# Design review of an antibody Fv against Coil containing protein

The binder covered a mostly helical surface of Coil containing protein, where aromatic and aliphatic side chains lay among polar and charged ones and loops contributed two asparagines. It was an antibody Fv that met this surface with both its VH and VL chains.

Target sequence: MREDKELARLKRKIDRLIAKCDRKSHEFNDFEIATIRRIAHAESINDLNYLVSISIQMIFDTHKIR

Starting design: VH: QVQLQESGPGLVKPSETLSLTCTVSGGSISGDNLDWGWIRQPPGKGLEWIGSILYNGRTSYNPSLKSRVTISVDTSKNQFSLKMNSMTAADTAVYYCARGHFELQRRRGRSLLFNGDYWGQGTLVTVSS VL: QSALTQPPSVSGAPGQRVAISCTGSSANIGPDTFVHWYQQLPRTAPKLLIYGNSNRASGVPDRFSGSQSGTSASLVITGLQPEDEADYFCQSLDLFDFHLVFGTGTKVTVL

The two are predicted to dock like this:
Amino acid sequence: MREDKELARLKRKIDRLIAKCDRKSHEFNDFEIATIRRIAHAESINDLNYLVSISIQMIFDTHKIR
Amino acid sequence: QVQLQESGPGLVKPSETLSLTCTVSGGSISGDNLDWGWIRQPPGKGLEWIGSILYNGRTSYNPSLKSRVTISVDTSKNQFSLKMNSMTAADTAVYYCARGHFELQRRRGRSLLFNGDYWGQGTLVTVSS
Amino acid sequence: QSALTQPPSVSGAPGQRVAISCTGSSANIGPDTFVHWYQQLPRTAPKLLIYGNSNRASGVPDRFSGSQSGTSASLVITGLQPEDEADYFCQSLDLFDFHLVFGTGTKVTVL
């Protein structure tokens, strides 16, 4: 059985990203949208390959999300 | 000076499992910005990415092959391996292992670089009944 | 259907300029993605030639250049040499499923 807690933490971090970027009126580019969408459709952390994981971390770093 | 060498059988019977190992020398398989991939090329045709692995065991697979592919890593042996189930004649190809690296690009929201900078010589795998 | 489209072949005389196109969709080639290029000499493994659209790999002569615009990328060889006769492949990250995808390949013939 796989733990959903890691995915839930990731989705909450995306919520912070969206809220921060909305306050700044940032329009997400196609790479950011695709990365967020891939995670939003995941049902388990194991649905995400490391390419997605590295991509979202880059987006978090770009927007200074902790 | 990093070198990669594929090893494994060159002949596989239909429906059986291909098992290949890539041995890395001249450098460590353990690297933060490195990934280790398998790519194949049917005779006279193009390249197809099979999948890749980080030294921590995290994987990425070609969606069309994912159901029958497993990639693993053994950092103590400086090796990574490919298993591909249910082989058919369509899987006859030269199989390459490769080192990729990825790096963050400048602050433009662009994707990461994922490329193969060192390749093994390749090994022909024939699926024959 | 994840292959990037390349012309099957291009040719040129020594010293001429040849260009190889790599065409995808917005899911794999665009302003927010990167294209890499590999050279495959006969009976050898591919070798990284250009990465990140336009950066030459170590040891690659400056007669090789890459660019990207819209949903296409281009590899240009100027001053074509006999040793440039090879197959060339582009590669990107497909954002639909986050997987690596290669182009269909282009054979460059030196006349």
């Amino acid at each position: 059985m796989r733990e959903d807690k890691e995915l839930a933490r990731l989705k909450r971090k995306i919520d912070r990203l969206i809220a921060k970027c909305d306050r700044k009126s940032h329009e997400f580019n196609d790479f950011e949208i695709a990365t967020i969408r891939r995670i939003a459709h995941a049902e388990s952390i194991n649905d995400l390959n490391y390419l997605v994981s590295i991509s979202i971390q880059m987006i978090f770093d770009t927007h200074k999300i902790r | 000076q990093v070198q990669l060498q594929e090893s494994g059988p060159g002949l596989v019977k239909p429906s059986e499992t291909l098992s290949l190992t890539c041995t890395v020398s001249g450098g460590s398989i353990s690297g933060d910005n490195l990934d280790w991939g398998w790519i194949r090329q049917p005779p006279g045709k193009g390249l197809e990415w099979i999948g890749s692995i980080l030294y921590n065991g995290r994987t990425s697979y070609n969606p069309s092959l994912k159901s029958r592919v497993t990639i693993s890593v053994d950092t103590s042996k400086n090796q990574f391996s490919l298993k591909m189930n249910s082989m058919t004649a369509a899987d006859t190809a030269v199989y390459y292992c490769a080192r990729g690296h990825f790096e963050l690009q400048r602050r433009r929201g662009r994707s990461l670089l994922f490329n193969g900078d060192y390749w093994g010589q390749g090994t022909l795998v024939t699926v024959s009944s | 259907q994840s292959a990037l489209t390349q012309p099957p072949s291009v040719s040129g005389a020594p010293g001429q300029r040849v260009a190889i196109s790599c065409t995808g969709s917005s899911a794999n080639i665009g302003p927010d993605t990167f294209v890499h290029w590999y050279q495959q000499l006969p009976r050898t493994a591919p070798k990284l030639l250009i990465y990140g659209n336009s950066n030459r790999a170590s040891g690659v002569p400056d007669r090789f250049s890459g660019s990207q615009s819209g949903t296409s990328a281009s590899l240009v060889i100027t001053g074509l040499q006999p040793e440039d006769e090879a197959d060339y492949f582009c590669q990107s990250l497909d954002l639909f499923d986050f997987h690596l995808v290669f182009g269909t390949g282009t054979k460059v013939t030196v006349l």

All structures and changes in binding were computed, and none was measured in the lab. Binder residues are marked VH or VL and numbered sequentially along each chain, not by an antibody scheme. Each candidate was made from, and compared with, the best design up to that point, called the parent.

## VH R58K

In the presence of VH R58K, predicted binding to the target appeared enhanced. VH Arg58, in CDR-H2, had rested against target Tyr50 and hydrogen-bonded to target Ser53 and the backbone of target Leu48. Lysine kept the positive charge but made neither bond and only grazed the tyrosine. The contacts therefore did not explain the gain. This candidate became the parent.

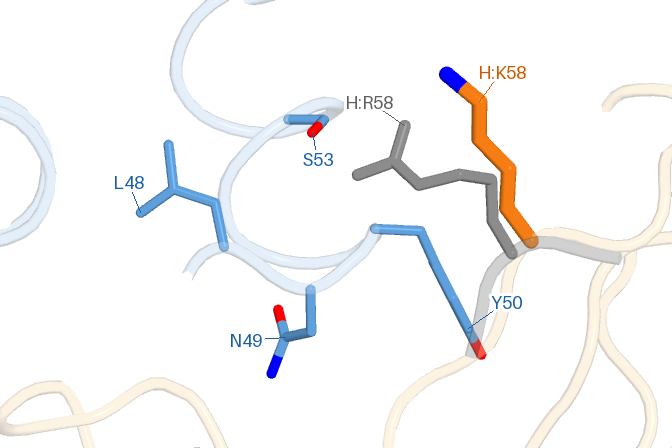
VH R58K, with the old side chain in gray, the new one in orange, and target Leu48, Asn49, Tyr50 and Ser53 in blue. Only one of the repeated predictions is pictured each time, with dashes for its possible hydrogen bonds; the text goes by what most predictions agree on, which may be fewer bonds.

## VH K58Y

The VH K58Y candidate was predicted to bind far less strongly than the parent. VH Lys58 had made only slight contact with target Tyr50, yet with tyrosine in its place the complex could not be modelled reliably. A rigid ring may have fitted this edge of the site less well than a flexible, positively charged chain. Lysine stayed.

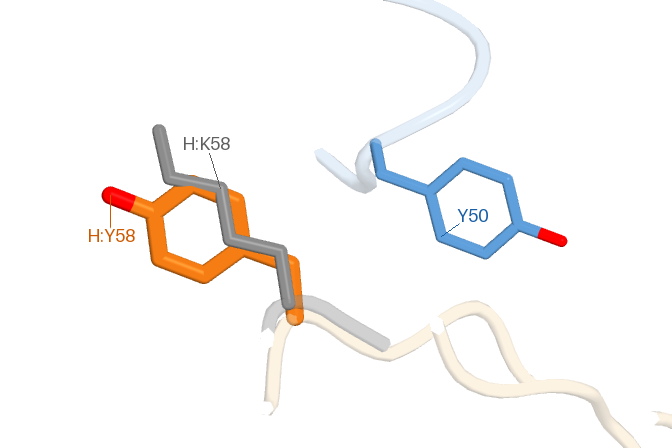
VH K58Y beside target Tyr50.

## VH S52F

For VH S52F, the computed strength of binding shrank sharply. VH Ser52, a small polar residue in CDR-H2, had sat directly against target Tyr50. The candidate gave no dependable arrangement on the target, so its contacts were unknown, but a phenyl ring plausibly crowded the space that the tyrosine occupied. The change was dropped.

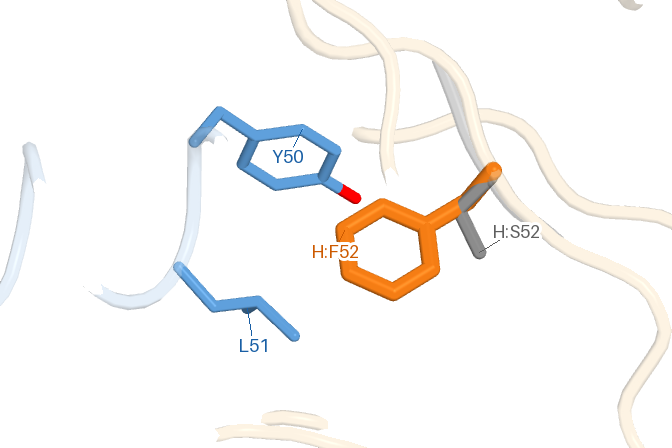
VH S52F laid onto the parent's pose, with target Tyr50 and Leu51.

## VH L54D

With VH L54D, the binder was expected to hold the target much less tightly. VH Leu54 in CDR-H2 had lain against target Tyr50 and Ile54, and no trustworthy pose emerged once it was replaced. Aspartate probably removed useful hydrophobic surface while putting a charge where shedding water would be costly. Leucine was retained.

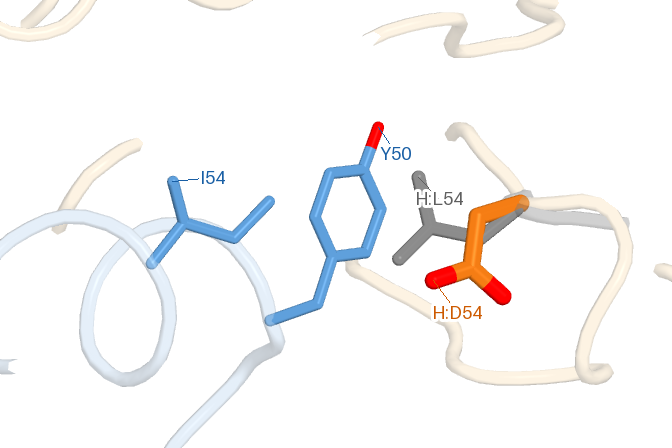
VH L54D superimposed on the parent's pose, near target Tyr50 and Ile54.

## VL D97N

With VL D97N present, modelled binding appeared diminished. Both the aspartate and the asparagine at this CDR-L3 position only brushed target Arg38 and Asn49, so the contacts showed no cause. Since the change kept the shape and removed the negative charge, a longer-range attraction to target Arg38 may have been lost. The parent kept its aspartate.

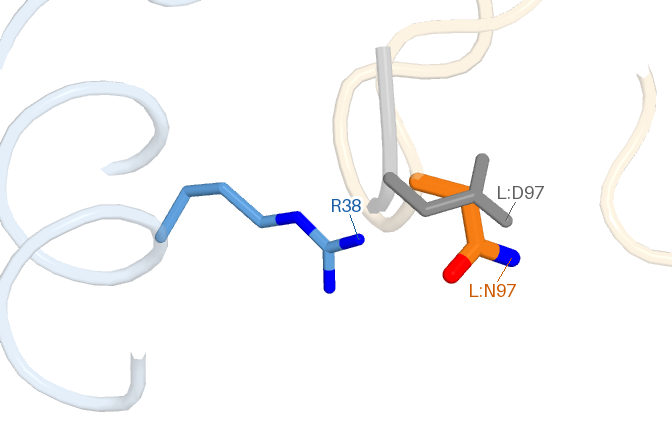
VL D97N and target Arg38.

## VH L112K

The candidate carrying VH L112K bound far less strongly than the parent in the prediction. VH Leu112 in CDR-H3 had only a glancing contact with target Met58, and the lysine version could not be placed with confidence. That small contact hardly accounted for so large a loss. A new charge near hydrophobic target surface, or a disturbed loop, might have contributed. The change was discarded.

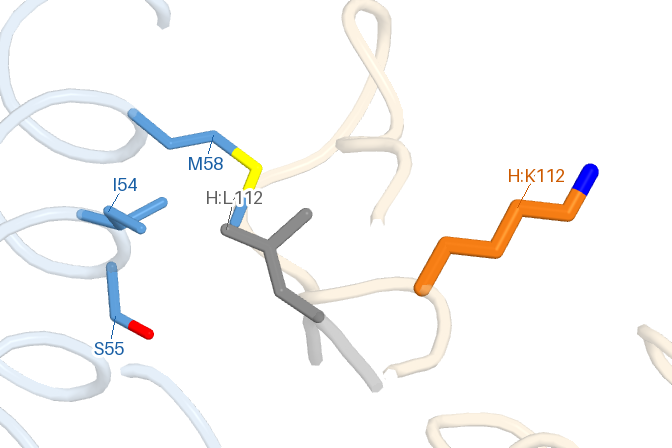
VH L112K with target Ile54, Ser55 and Met58.

## VL D32L

For VL D32L, predicted binding strength fell steeply. VL Asp32 in CDR-L1 had touched target Asn29 and hydrogen-bonded to the backbone of target Asp30, although this brought two negative charges close together. Leucine removed both the repulsion and the bond, and settled against target Phe31 instead.

In CDR-L3, VL Leu95 also lost its contact with target Ala34, and VL Phe98 lost its contact with target Arg38. Accommodating the bulky hydrophobic side chain may have disturbed this neighbouring packing. The parent was unchanged.

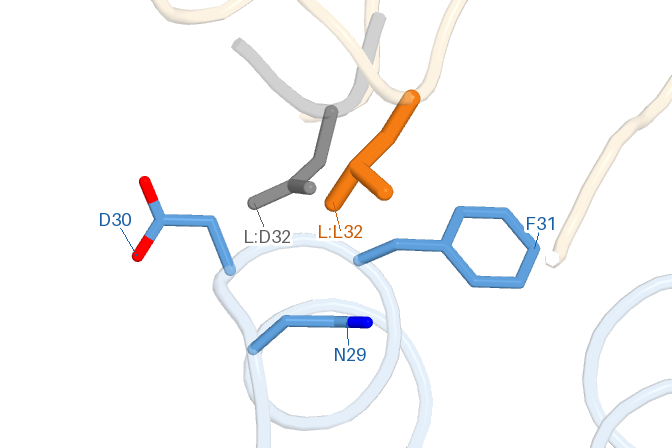
VL D32L alongside target Asn29, Asp30 and Phe31.

## VH S52Y

With VH S52Y, the binder was predicted to grip the target far more weakly. Where VH Ser52 had fitted against target Tyr50, tyrosine left the binding geometry unresolved, as phenylalanine had. Restoring a hydroxyl on the ring did not help, which suggested that size was the difficulty. Serine remained.

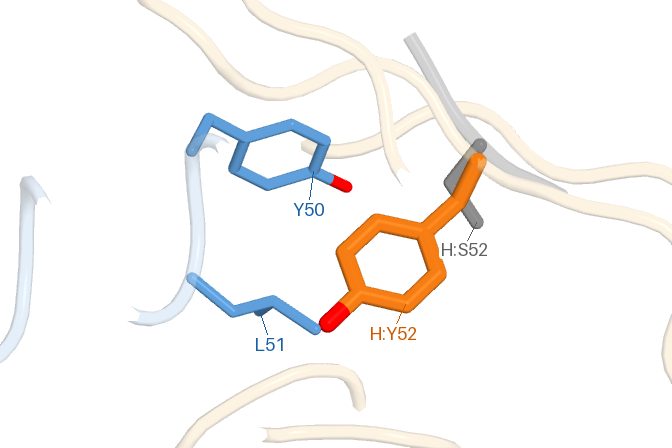
VH S52Y overlaid on the parent's pose, with target Tyr50 and Leu51.

## VH S60A

In the presence of VH S60A, computed binding appeared stronger. In the parent, VH Ser60 of CDR-H2 had hydrogen-bonded to target Asn49 and nestled against target Asn49, Tyr50 and Leu51. Alanine gave up the bond but preserved that packing. Elsewhere, VH Leu113 gained contact with target Leu51, and the backbone of VL Leu95 formed a hydrogen bond to target Arg37.

A methyl group may have suited this snug, partly hydrophobic spot better than a hydroxyl, whose hydrogen bond has to repay the cost of leaving water. The candidate became the parent, carrying VH R58K and S60A.

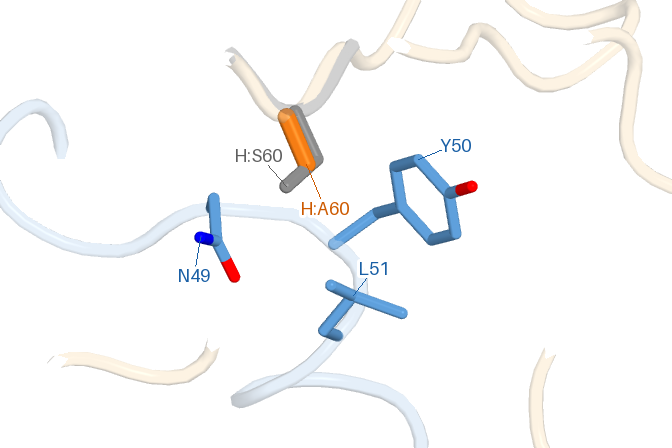
VH S60A against target Asn49, Tyr50 and Leu51.

## VL D32G

The VL D32G candidate was modelled as binding more strongly than the parent. VL Asp32 had contacted target Asn29, Asp30 and Phe31, bonding to the backbone of target Asp30 while sitting near its like charge. Glycine only skimmed target Asn29 and Phe31, but the adjacent VL Pro31 gained a backbone-to-backbone hydrogen bond with target Asp30.

Across the interface, framework residue VH Trp49 came against target Leu51, and VH Ser52 exchanged its packing with target Tyr50 for a hydrogen bond. VH Thr59 lost its backbone bond to target Tyr50, and VH Leu113 lost contact with target Leu51.

Leucine had also removed the charge, so relief of repulsion was not enough to explain the result. Glycine's small size and flexibility probably let the loop backbone approach the target more closely. The change joined VH R58K and S60A in the parent.

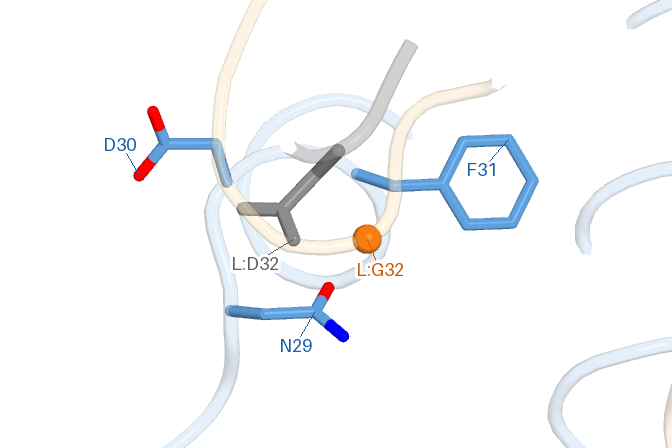
VL D32G near target Asn29, Asp30 and Phe31.

## VH D35F

For VH D35F, the expected strength of binding declined. VH Asp35 in CDR-H1 had both touched and hydrogen-bonded to target Tyr50. Phenylalanine kept the contact without the bond, and the binder shifted on the target.

VH Ser52 gained packing with target Tyr50, VH Leu54 reached target Ile54, and VH Thr59 recovered its backbone bond. However, VH Trp49 parted from target Leu51, and VL Pro31 lost its packing and backbone bond with target Asp30. The aspartate's bond may have helped to set the binder's position. The change was not kept.

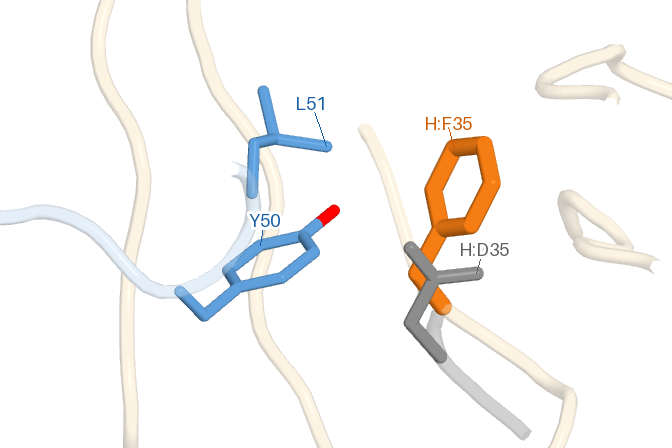
VH D35F with target Tyr50 and Leu51.

## VH S111R

With VH S111R, the binder was expected to bind much less avidly. VH Ser111 in CDR-H3 had lightly touched target Met58, whereas arginine found no consistent partner. The pose moved, and VL Pro31 lost its packing with target Asp30 and its backbone bonds to target Asp30 and Phe31. The effect seemed indirect, perhaps arising from added bulk and charge in an already arginine-rich loop. Serine was retained.

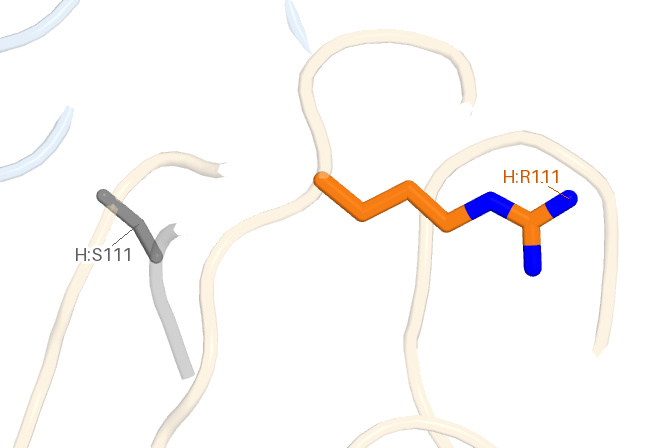
VH S111R with the parent laid onto the new pose and no target residue close enough to be drawn.

## VH F102Y

In the presence of VH F102Y, predicted binding appeared essentially unaffected. Either ring at this CDR-H3 position lay against target Ile54. The shared aromatic surface apparently supplied the contact, while the hydroxyl was tolerated without evident benefit. The parent kept phenylalanine.

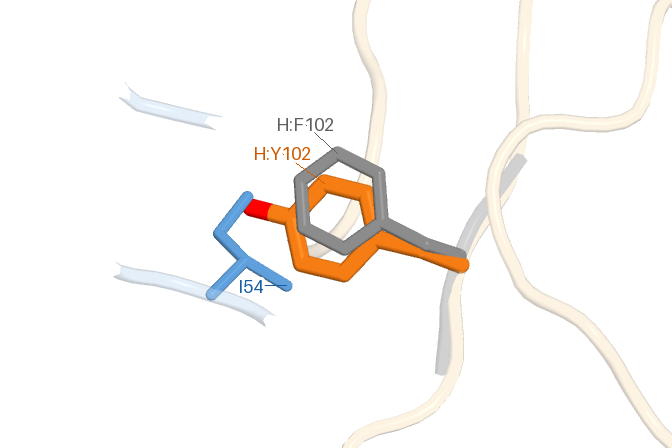
VH F102Y next to target Ile54.

## VL F98P

The VL F98P candidate was computed to bind far less strongly than the parent. VL Phe98 in CDR-L3 had bridged two helical stretches, touching target Ala34, Thr35 and Arg38 on one and target Leu51 and Val52 on the other. Its backbone had hydrogen-bonded to target Asn49. Proline kept that bond and the second stretch but no longer reached the first.

The binder shifted, bringing VL Leu93 against target Leu51 and VL Phe96 against target Ala34, with a backbone bond from VL Phe96 to target Arg38. Meanwhile VL Pro31 lost its hold on target Asp30 and Phe31. The new contacts apparently could not replace the bridging ring, and the change was dropped.

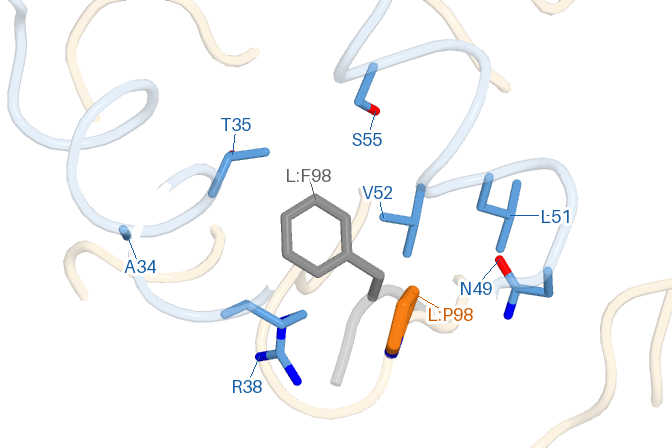
VL F98P among target Ala34, Thr35, Arg38, Asn49, Leu51, Val52 and Ser55.

## VH D35L

For VH D35L, modelled binding strength dropped greatly. Leucine still touched target Tyr50 but could not make the aspartate's hydrogen bond. VH Thr59 regained its backbone bond to that tyrosine and VH Leu112 met target Met58, while VH Trp49 lost target Leu51 and VL Pro31 lost target Asp30. Two hydrophobic replacements of different size had now fared worse, pointing to a need for the polar bond. Aspartate stayed.

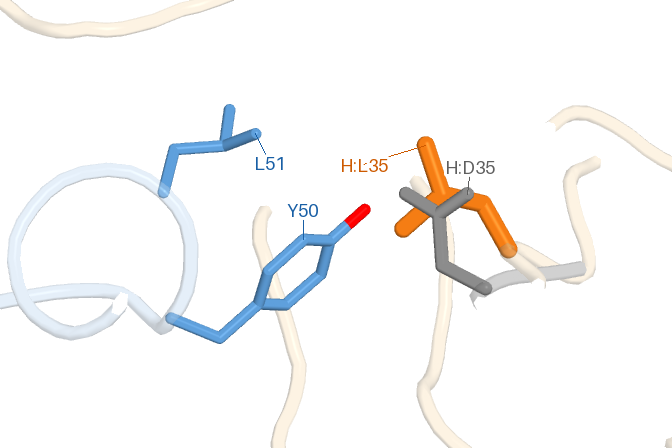
VH D35L beside target Tyr50 and Leu51.

## VL L100S

With VL L100S, the binder was predicted to hold the target far more loosely. VL Leu100 in CDR-L3 had just reached target Leu51, and serine made no lasting target contact. VH Lys58 gained packing with target Tyr50, but VH Trp49 lost contact with target Leu51. The binder's leucine may have supported the hydrophobic surface where VH and VL met around that residue. It was retained.

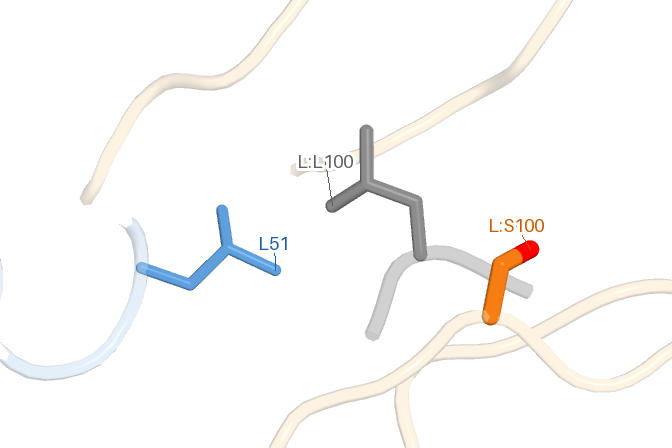
VL L100S and target Leu51.

## VL F98S

With VL F98S present, computed binding appeared greatly diminished. Serine preserved the backbone bond to target Asn49 and the contacts with target Leu51 and Val52, and added a hydrogen bond to target Ser55. Like proline, it gave up target Ala34, Thr35 and Arg38.

The pose shifted, the backbone of VL Phe96 bonded to target Arg38, and VL Pro31 again lost its hold on target Asp30 and Phe31. Similar losses with two very different small residues implicated the missing ring. The change was not carried forward.

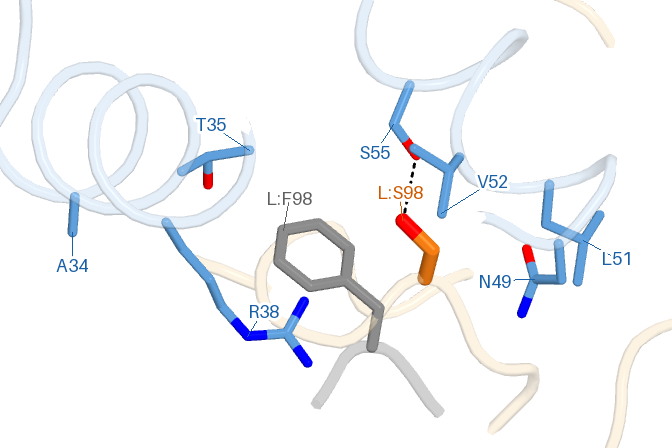
VL F98S with target Ala34, Thr35, Arg38, Asn49, Leu51, Val52 and Ser55.

## The design with VH R58K, VH S60A and VL D32G

The best design overall combined these three changes. It was predicted to bind far better than the starting design, and its interface was modelled with confidence.

Final design: VH: QVQLQESGPGLVKPSETLSLTCTVSGGSISGDNLDWGWIRQPPGKGLEWIGSILYNGKTAYNPSLKSRVTISVDTSKNQFSLKMNSMTAADTAVYYCARGHFELQRRRGRSLLFNGDYWGQGTLVTVSS VL: QSALTQPPSVSGAPGQRVAISCTGSSANIGPGTFVHWYQQLPRTAPKLLIYGNSNRASGVPDRFSGSQSGTSASLVITGLQPEDEADYFCQSLDLFDFHLVFGTGTKVTVL

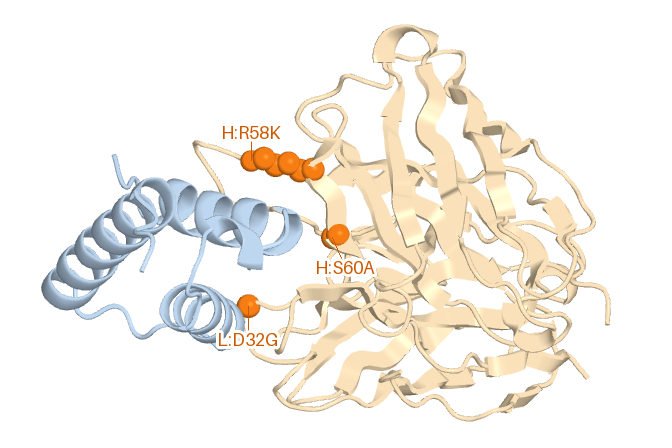
The whole final complex, with the target in pale blue, the binder in pale orange and the side chains that differ from the start as orange spheres.

## What the target wants from a binder

The predictions favored a close, partly polar fit around target Tyr50: hydrogen bonds from VH Asp35 and a small VH Ser52, hydrophobic contact from VH Leu54, and alanine over serine at VH position 60. At VH position 58 they preferred lysine to arginine, for reasons the contacts did not reveal.

On the hydrophobic surface they favored a large aromatic side chain at VL position 98, spanning both helical stretches, and leucine at VL position 100 near target Leu51. Either phenylalanine or tyrosine served at VH position 102 against target Ile54. Beside target Asp30, glycine was preferred at VL position 32, with the neighbouring backbone supplying the hydrogen bonds.

The predictions argued against aromatic rings at VH positions 52 and 58, hydrophobic replacements for VH Asp35, leucine at VL position 32, small residues at VL positions 98 and 100, and neutralizing VL Asp97. They also disfavored aspartate at VH position 54 and added positive charge at VH positions 111 and 112. Several of these sites hardly touched the target, so light contact was a poor sign that a position was free to change.